Biochemist: The target is a nuclear transport factor 2 family protein from a Chloroflexota bacterium.

Target sequence: MPLPVEDHLAILNLAYRYAQAFDFIQPDDYADCFTPDGVFDARPVGLFEGHDALRAFSAGAGTIGGDTGSRHWMGNPVIEGDGDEASMTTMLMMVNTGAASSTGVTGVYRDKLVKVDGEWKIKHRHLTFEEPPEGYEE

Starting binder: GYFEVLEIIVERIKELVKEGYSEEETLEAAKELQQELKKRGYKKSLSQMMLKFMVAMVMVDLAQR

The predicted pose of the binder on its target:
């Protein structure tokens, strides 16, 4: 069954708050996008379980992984759910803001979301890094 | 393929981080390893942005454990 329009909009806003909190280095806001036991799973590169780990990830990654103009551009969200549970698949493109053209990193987020006390939160976010096409050169 | 290269490089990054190498030293070593893999005939490579993400993410992951 489709979620109400209000839940779709709230989930989209959650996704955008996640991106801005990370890109602008706001660790508390980043962790708050997740349930207290929430997980960001990007194995084999990293695995961050719970708010302490998620705050550390946001605080630590900004100087190297996203500091000088990396931006999450996310698109093509597909949201499905019922009641207080939802899943979302989103395409991710990380780009450099300081370049006229940038070959960044692409991936796919696969999320499990829950609504807690009227607010949608990420319970589990899985990131798959995508392989470039054959013959691609930077 | 690509994910084989990714796994080789991420394991090297983890090794260097555990041995106390700096972020900058680890990134340079990852770049050198990728060049070496190209000489060995691996056709797939990770972007510079991907290497930076991998180093940063591994360092934070291992530090919070």
């Amino acid at each position: 069954m489709p979620l109400p329009v209000e839940d779709h909009l709230a989930i989209l806003n959650l996704a955008y708050r996640y991106a801005q909190a990370f890109d602008f280095i706001q660790p508390d806001d980043y962790a708050d996008c997740f349930t207290p036991d929430g997980v960001f799973d990007a194995r084999p590169v990293g695995l961050f379980e719970g708010h302490d780990a998620l705050r550390a990830f946001s605080a630590g990654a900004g100087t190297i992984g996203g500091d000088t103009g990396s931006r999450h551009w996310m698109g093509n969200p597909v949201i499905e759910g019922d009641g207080d549970e939802a899943s979302m698949t989103t395409m991710l493109m990380m780009v450099n803001t300081g370049a006229a053209s940038s070959t960044g990193v692409t991936g796919v987020y696969r999320d499990k979301l829950v609504k807690v006390d009227g607010e949608w939160k990420i319970k589990h976010r899985h990131l798959t890094f995508e392989e470039p096409p054959e013959g691609y050169e930077e | 393929g690509y994910f084989e290269v990714l796994e080789i490089i991420v394991e090297r990054i983890k090794e260097l981080v555990k041995e106390g190498y700096s972020e900058e030293e680890t990134l340079e070593a990852a770049k050198e390893l990728q060049q070496e893999l190209k000489k060995r005939g691996y056709k797939k490579s990770l972007s510079q942005m991907m290497l930076k993400f991998m180093v940063a993410m591994v360092m934070v992951d291992l530090a919070q454990r």

Structural biologist: Nothing here is measured; the structures and all effects on binding are computational predictions.

Biochemist: What does Tyr2→Phe do in the binder's first helix?

Structural biologist: The mutant ranks lower than the starting design, which stays the running best. Phenylalanine still lies against the target's Glu131 and Pro132 and adds Glu130, but the binder's Phe3 and Leu6 lose their contacts. Tyrosine's hydroxyl may suit these acidic surroundings better than a bare ring does.

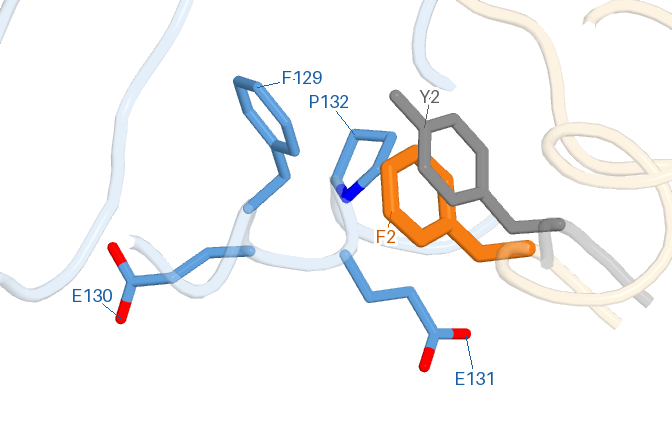
Tyr2→Phe near target Glu130, Glu131 and Pro132, with the old side chain gray, the new one orange and target residues blue. Dashes in these pictures mark polar contacts in a single prediction; the text follows the consensus of the predictions, so the two can differ.

Biochemist: And Met50→Ser, in the third helix?

Structural biologist: It is predicted to be strongly deleterious. Methionine rests on the target's Val105 and Phe129, whereas serine only grazes Gly104 and Val105. A short, polar side chain probably leaves that hydrophobic patch uncovered.

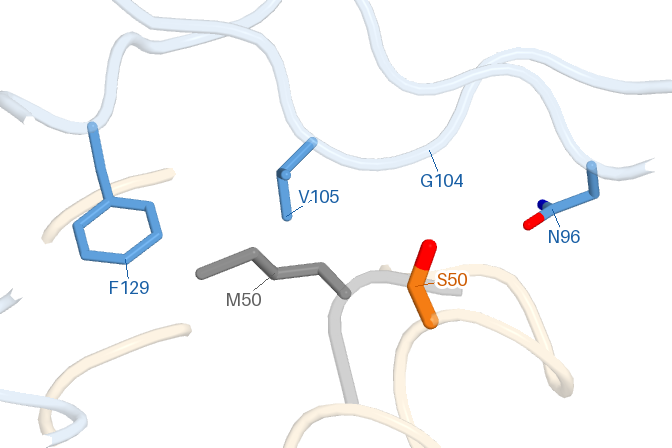
Met50→Ser beside target Gly104, Val105 and Phe129.

Biochemist: How does Met49→Gln + Asp61→Glu fare?

Structural biologist: It ranks about level with the running best and isn't kept. Both changes lie in the third helix. Met49 spreads over the target's Met94, Val95, Asn96, Gly104 and Val105, while glutamine touches only Gly104. Glu61 preserves the aspartate's contacts with target Gly46 and Phe48 and its hydrogen bond to the Leu47 backbone. Met49's broad footprint seems dispensable, unless the two changes offset each other.

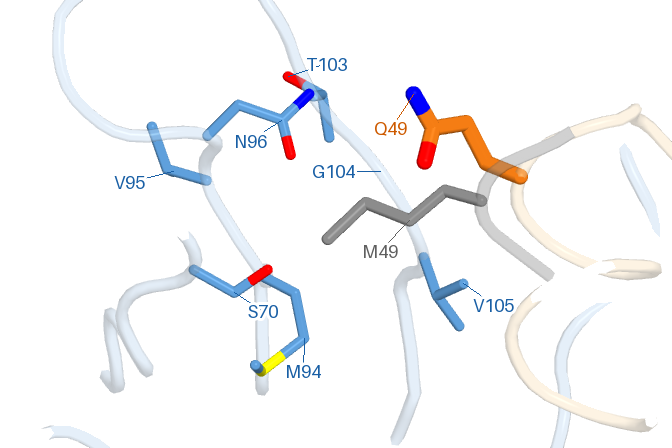
Met49→Gln with target Met94, Val95, Asn96, Gly104 and Val105.

Biochemist: What about Arg12→His?

Structural biologist: That is predicted to be neutral, so the arginine stays. Neither side chain makes lasting contact with the target from this spot on the first helix.

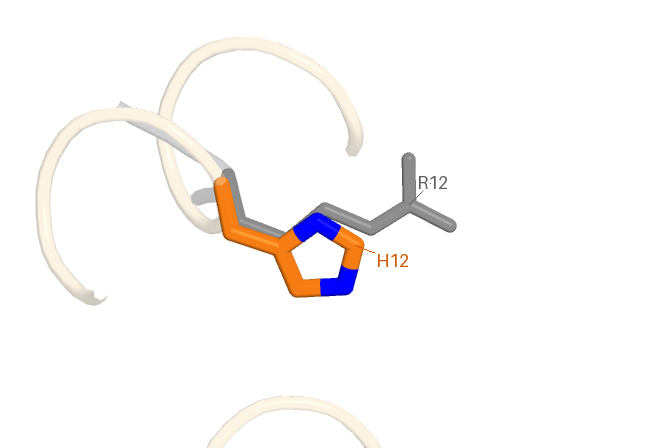
Arg12→His, with no target residue near enough to draw.

Biochemist: What happens with Tyr2→Arg + Lys44→Leu?

Structural biologist: The mutant scores far below the running best. The binder's Lys44, in a loop, forms a salt bridge with target Glu131; leucine touches that glutamate but cannot pair with its charge. Arg2 keeps contact with Glu131 and gives up Pro132. The hydrogen bonds from binder Lys14 to target Pro44 and from binder Gln48 to target Glu138 also vanish. The lost charge pair is a plausible cause, but either change could be responsible.

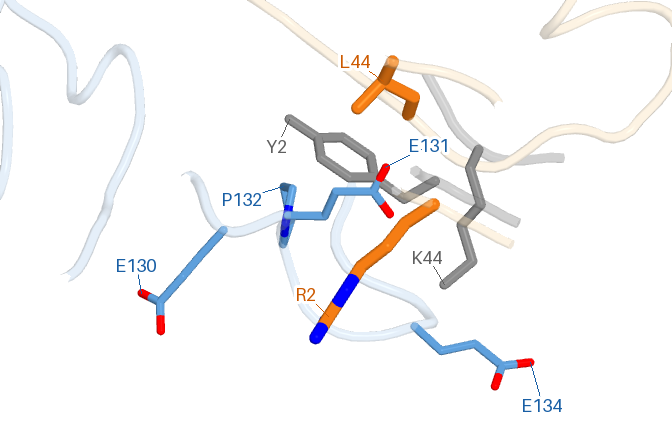
Tyr2→Arg + Lys44→Leu around target Glu130, Glu131 and Pro132.

Biochemist: And Glu23→Arg + Ser47→Leu?

Structural biologist: This pair is expected to hurt badly. In the running best, Glu23 on the second helix has no stable target contact, and the loop residue Ser47 just brushes target Gly104, Val105 and Glu138. The mutant cannot be placed on the target with confidence, so contacts offer no explanation.

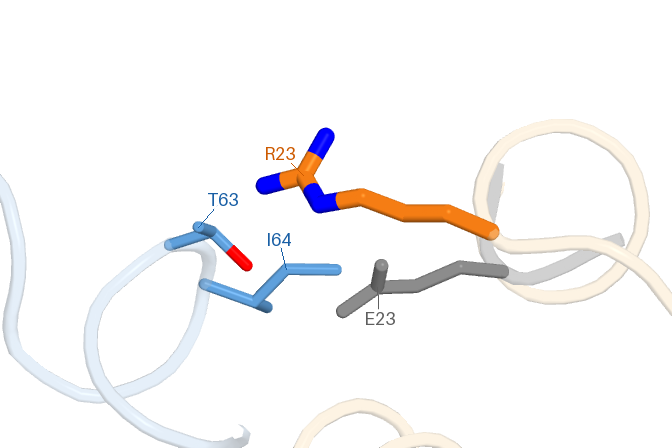
Glu23→Arg, with the mutant overlaid on the earlier design's pose, near target Thr63 and Ile64.

Biochemist: What does Phe3→Tyr do in the first helix?

Structural biologist: It scores about the same and isn't carried forward. The ring trades target Glu131 for Pro44 and Phe129, gaining a hydrogen bond to the Phe129 backbone. Meanwhile, binder Asp61 loses its bond to target Leu47, so gains and losses may cancel.

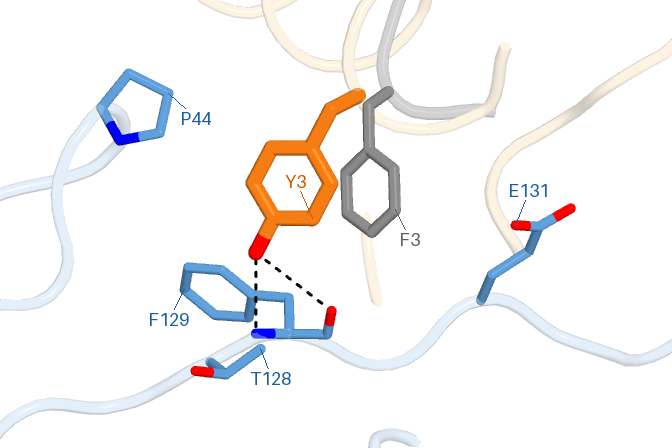
Phe3→Tyr among target Pro44, Phe129 and Glu131.

Biochemist: How about Val58→Ile in the third helix?

Structural biologist: The prediction is neutral, and valine remains. Both branched side chains sit against target Val45. The extra carbon finds no new partner, and binder Lys14 loses its hydrogen bond to the target.

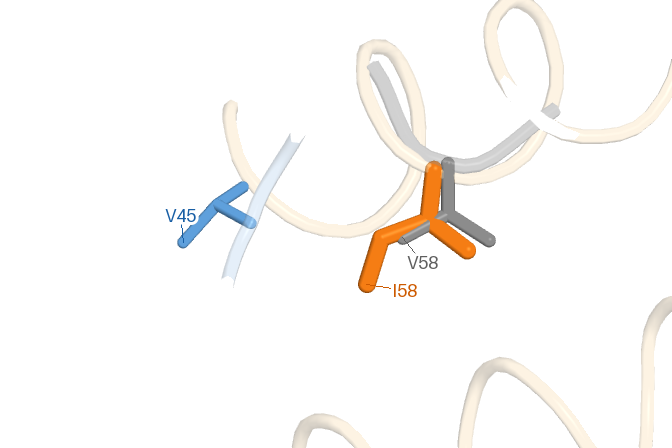
Val58→Ile against target Val45.

Biochemist: Where does Glu23→Leu + Asp61→Leu rank?

Structural biologist: It ranks far lower, and its position on the target is uncertain. Leucine's side chain cannot form a hydrogen bond like the one Asp61 makes to the target's Leu47 backbone, which may matter. But both mutants that replace binder Glu23 fare very poorly, so I can't blame position 61 alone.

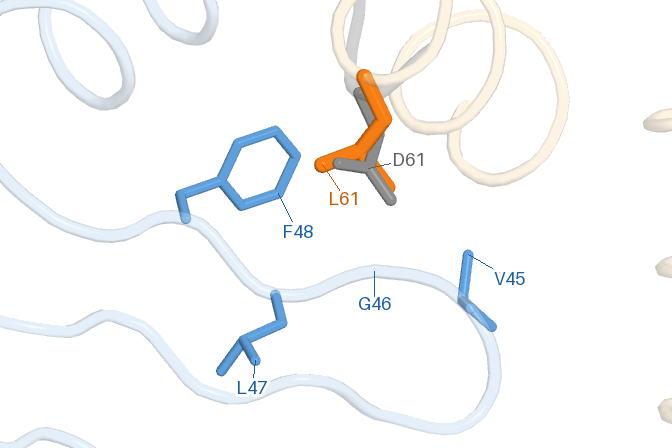
Asp61→Leu beside target Val45, Gly46, Leu47 and Phe48.

Biochemist: What about Gln64→Tyr, at the end of the third helix?

Structural biologist: It is expected to hurt. Glutamine touches target Ala53, and tyrosine extends to Asp52 and Ala56 as well, while binder Val60 loses contact with Ala56. Covering more surface brings no advantage here, perhaps because the rigid ring disturbs how the helix sits.

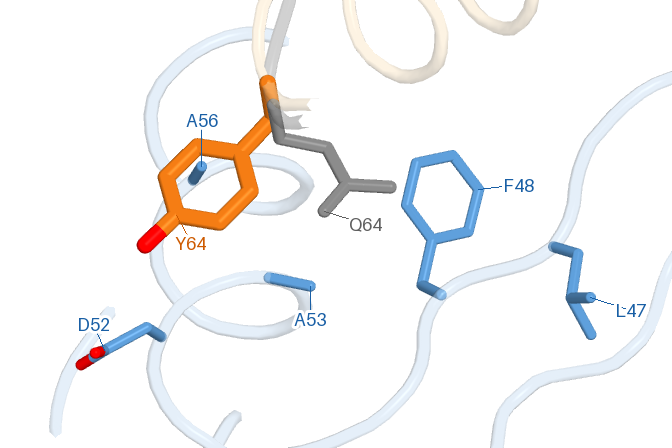
Gln64→Tyr near target Asp52, Ala53 and Ala56.

Biochemist: And Gln64→Met + Arg65→Val?

Structural biologist: That scores far below the running best. Met64 reaches the same target residues as the tyrosine, and the terminal Val65 loses the arginine's faint touch on target Leu47. Binder Val10 and Met57 also slip off target Pro44 and Gly46, respectively. The two changes' shares can't be separated.

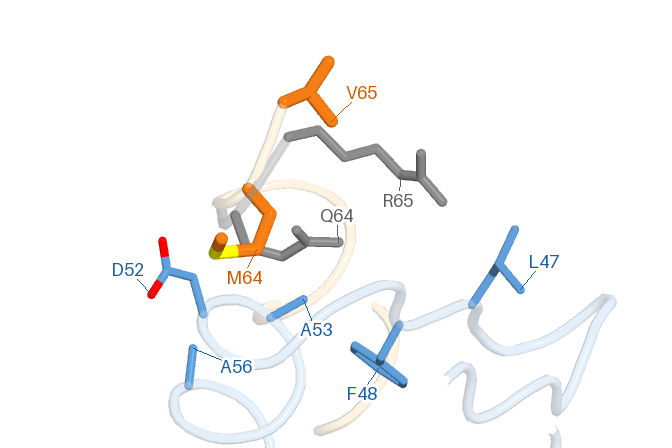
Gln64→Met + Arg65→Val near target Leu47, Asp52, Ala53 and Ala56.

Biochemist: What does Val60→Ala do?

Structural biologist: It ranks higher and becomes the running best. From the third helix, valine touches target Phe48, Ala56, Phe57 and Gly60; alanine keeps just the phenylalanines. Binder Gln64 now gains a hydrogen bond to the target's Leu47 backbone. My inference is that the smaller side chain, which also favors helices, lets this stretch settle more comfortably against the target.

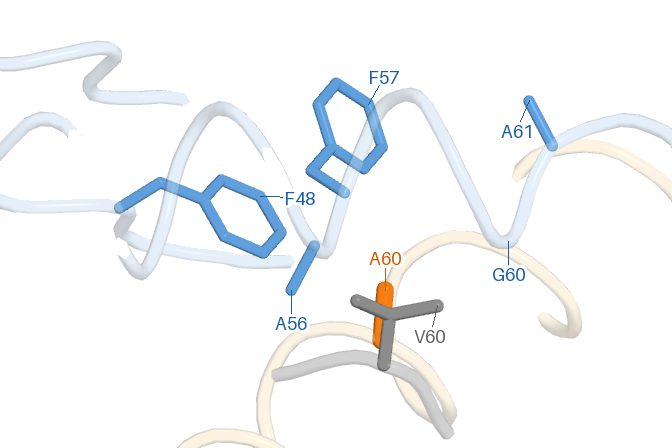
Val60→Ala facing target Phe48, Ala56, Phe57 and Gly60.

Biochemist: With Ala60 in place, how does Gln64→Phe fare?

Structural biologist: It is predicted to be deleterious. Phenylalanine lies on target Asp52 and Ala53, giving up the glutamine's contact with Phe48 and its bond to Leu47. That loss may contribute, though tyrosine ranks lower even in the starting design, which lacks the bond. An aromatic ring may simply fit poorly here.

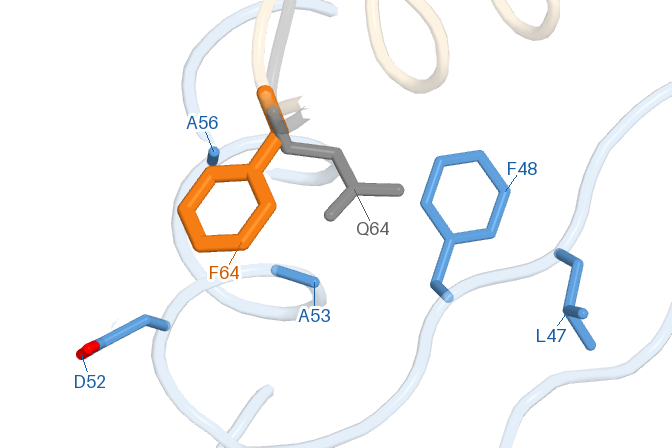
Gln64→Phe with target Leu47, Phe48, Asp52 and Ala53.

Biochemist: And Glu7→Phe + Gln64→Tyr?

Structural biologist: The mutant scores below the running best. On the first helix, Phe7 settles onto target Pro44, which the glutamate hardly reaches. Tyr64 exchanges target Leu47 and Phe48 for Asp52, as phenylalanine does. The outcome fits the other aromatic changes at 64 and says little about Phe7 alone.

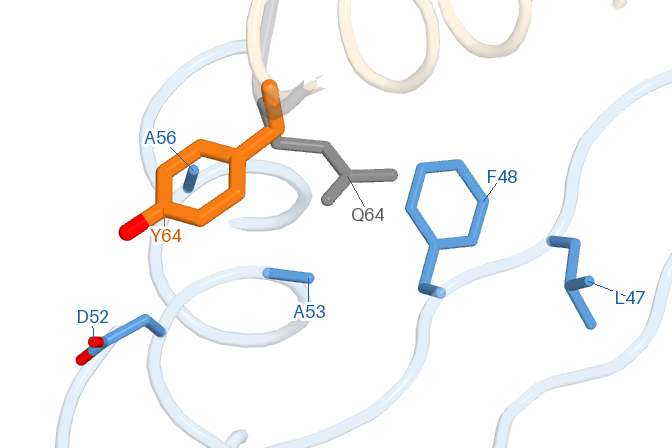
Gln64→Tyr beside target Leu47, Phe48, Asp52 and Ala53.

Biochemist: What about Met50→Leu + Gln64→Asn?

Structural biologist: The pair ranks lower. Leu50 retains the methionine's partners, target Val105 and Phe129. Asn64 touches only target Ala53 and is perhaps too short to bond with Leu47. That makes it the more visible suspect, but contacts also shift around binder Tyr2, Phe3 and Met57, and Leu50 isn't tested separately.

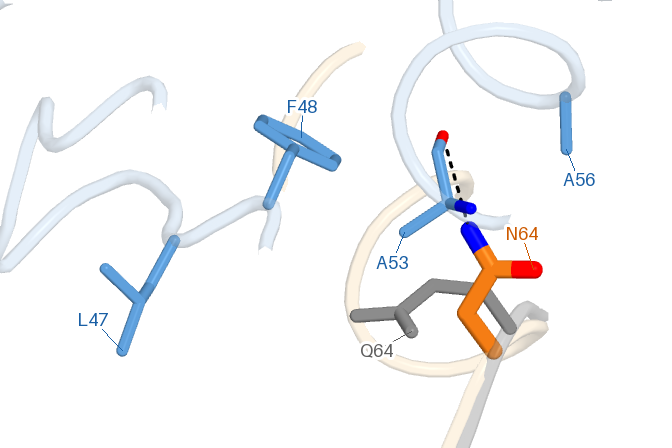
Gln64→Asn near target Leu47, Phe48 and Ala53.

Biochemist: How does Tyr2→Leu + Phe53→Ile do?

Structural biologist: It is expected to hurt. Leu2 swaps target Pro132 for Glu130, and binder Lys14 loses its hydrogen bond to target Pro44. In the third helix, Ile53 touches target Val105 and Phe129, whereas Phe53 has no consistent contact in the running best. Every mutant lacking Tyr2 ranks lower, which points to that loss without clearing Ile53.

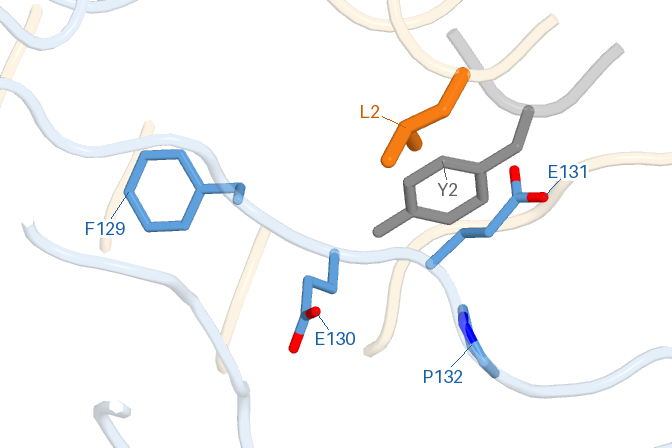
Tyr2→Leu near target Glu130, Glu131 and Pro132.

Biochemist: And Val10→Thr + Met57→Ile?

Structural biologist: This is predicted to be deleterious. Binder Val10 rests on target Pro44 and Val45, which the more polar threonine only skims. Binder Met57 reaches among target Phe40, Ala42, Val45, Gly46, Phe48 and Phe57; the shorter, branched isoleucine keeps only Val45, Phe48 and Phe57. Both changes thin the hydrophobic packing, so either could account for the drop.

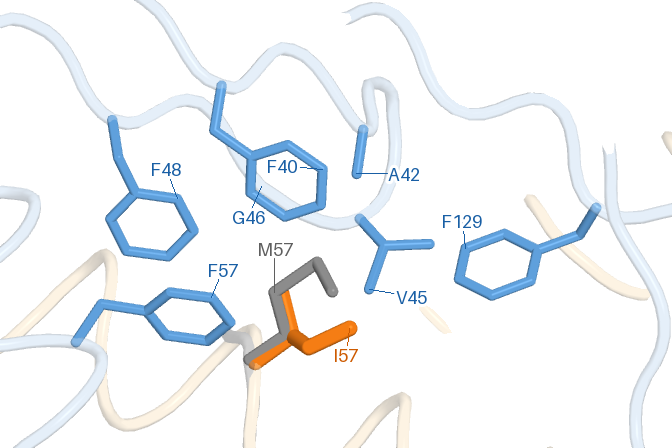
Met57→Ile among target Phe40, Ala42, Val45, Phe48 and Phe57.

Biochemist: What does Ser47→Thr + Met49→Asp do?

Structural biologist: It scores above the running best and replaces it. Where serine only grazes target Gly104 and Glu138, threonine sits against Tyr136 and Glu138, plausibly helped by its added methyl group. Asp49 keeps only target Gly104, as glutamine does in the earlier mutant. Aspartate near the start of a helix can stabilize it, which might contribute, but neither change can be credited alone.

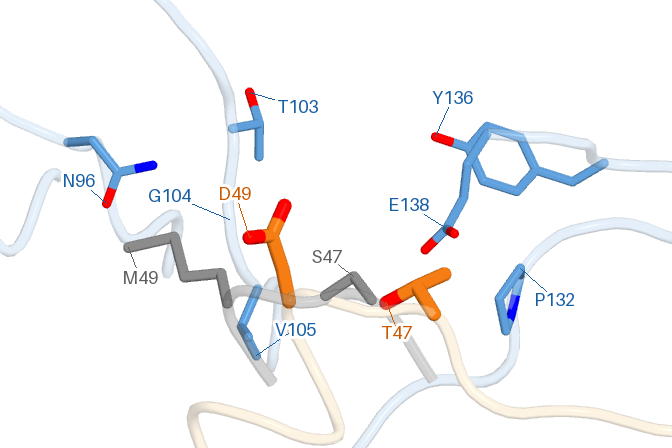
Ser47→Thr + Met49→Asp near target Gly104, Tyr136 and Glu138.

Biochemist: Which design is best overall?

Structural biologist: The one carrying Ser47→Thr + Met49→Asp + Val60→Ala. It ranks far higher than the start, and its interface is predicted with confidence.

Final binder: GYFEVLEIIVERIKELVKEGYSEEETLEAAKELQQELKKRGYKKSLTQDMLKFMVAMVMADLAQR

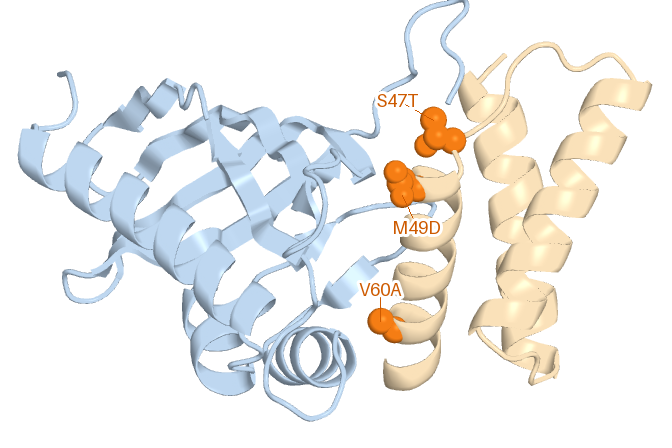
The final complex, with the target pale blue, the binder pale orange and side chains that differ from the start as orange spheres.

Biochemist: So what does this target want from a binder?

Structural biologist: The predictions favor a hydrophobic center, supplied mostly by the binder's third helix. Met50 covers target Val105 and Phe129, joined in the final design by Phe53, and the long, flexible Met57 reaches toward target Phe40, Phe48 and Phe57. Binder Leu6, Val10, Met54 and Val58 surround the target's Pro44 and Val45 loop. Position 60 does better with a small alanine than with valine.

Around that center, they favor well-placed polar groups. Binder Asp61 and Gln64 bond to the target's Leu47 backbone, Lys14 to its Pro44 backbone, and Gln48 uses its own backbone to bond with target Glu138. Binder Lys44 pairs with target Glu131, while Tyr2 lies on Glu131 and Pro132. Thr47 and Asp49 are favored as a pair.

The predictions argue against serine at binder position 50, rings at 64 and replacing Tyr2. Less certainly, since these changes come in pairs, they warn against leucine at 44, 47 or 61, replacing Glu23, and shortening Met57. Extra contact is no reliable guide: both favored mutants shrink a side chain's footprint on the target.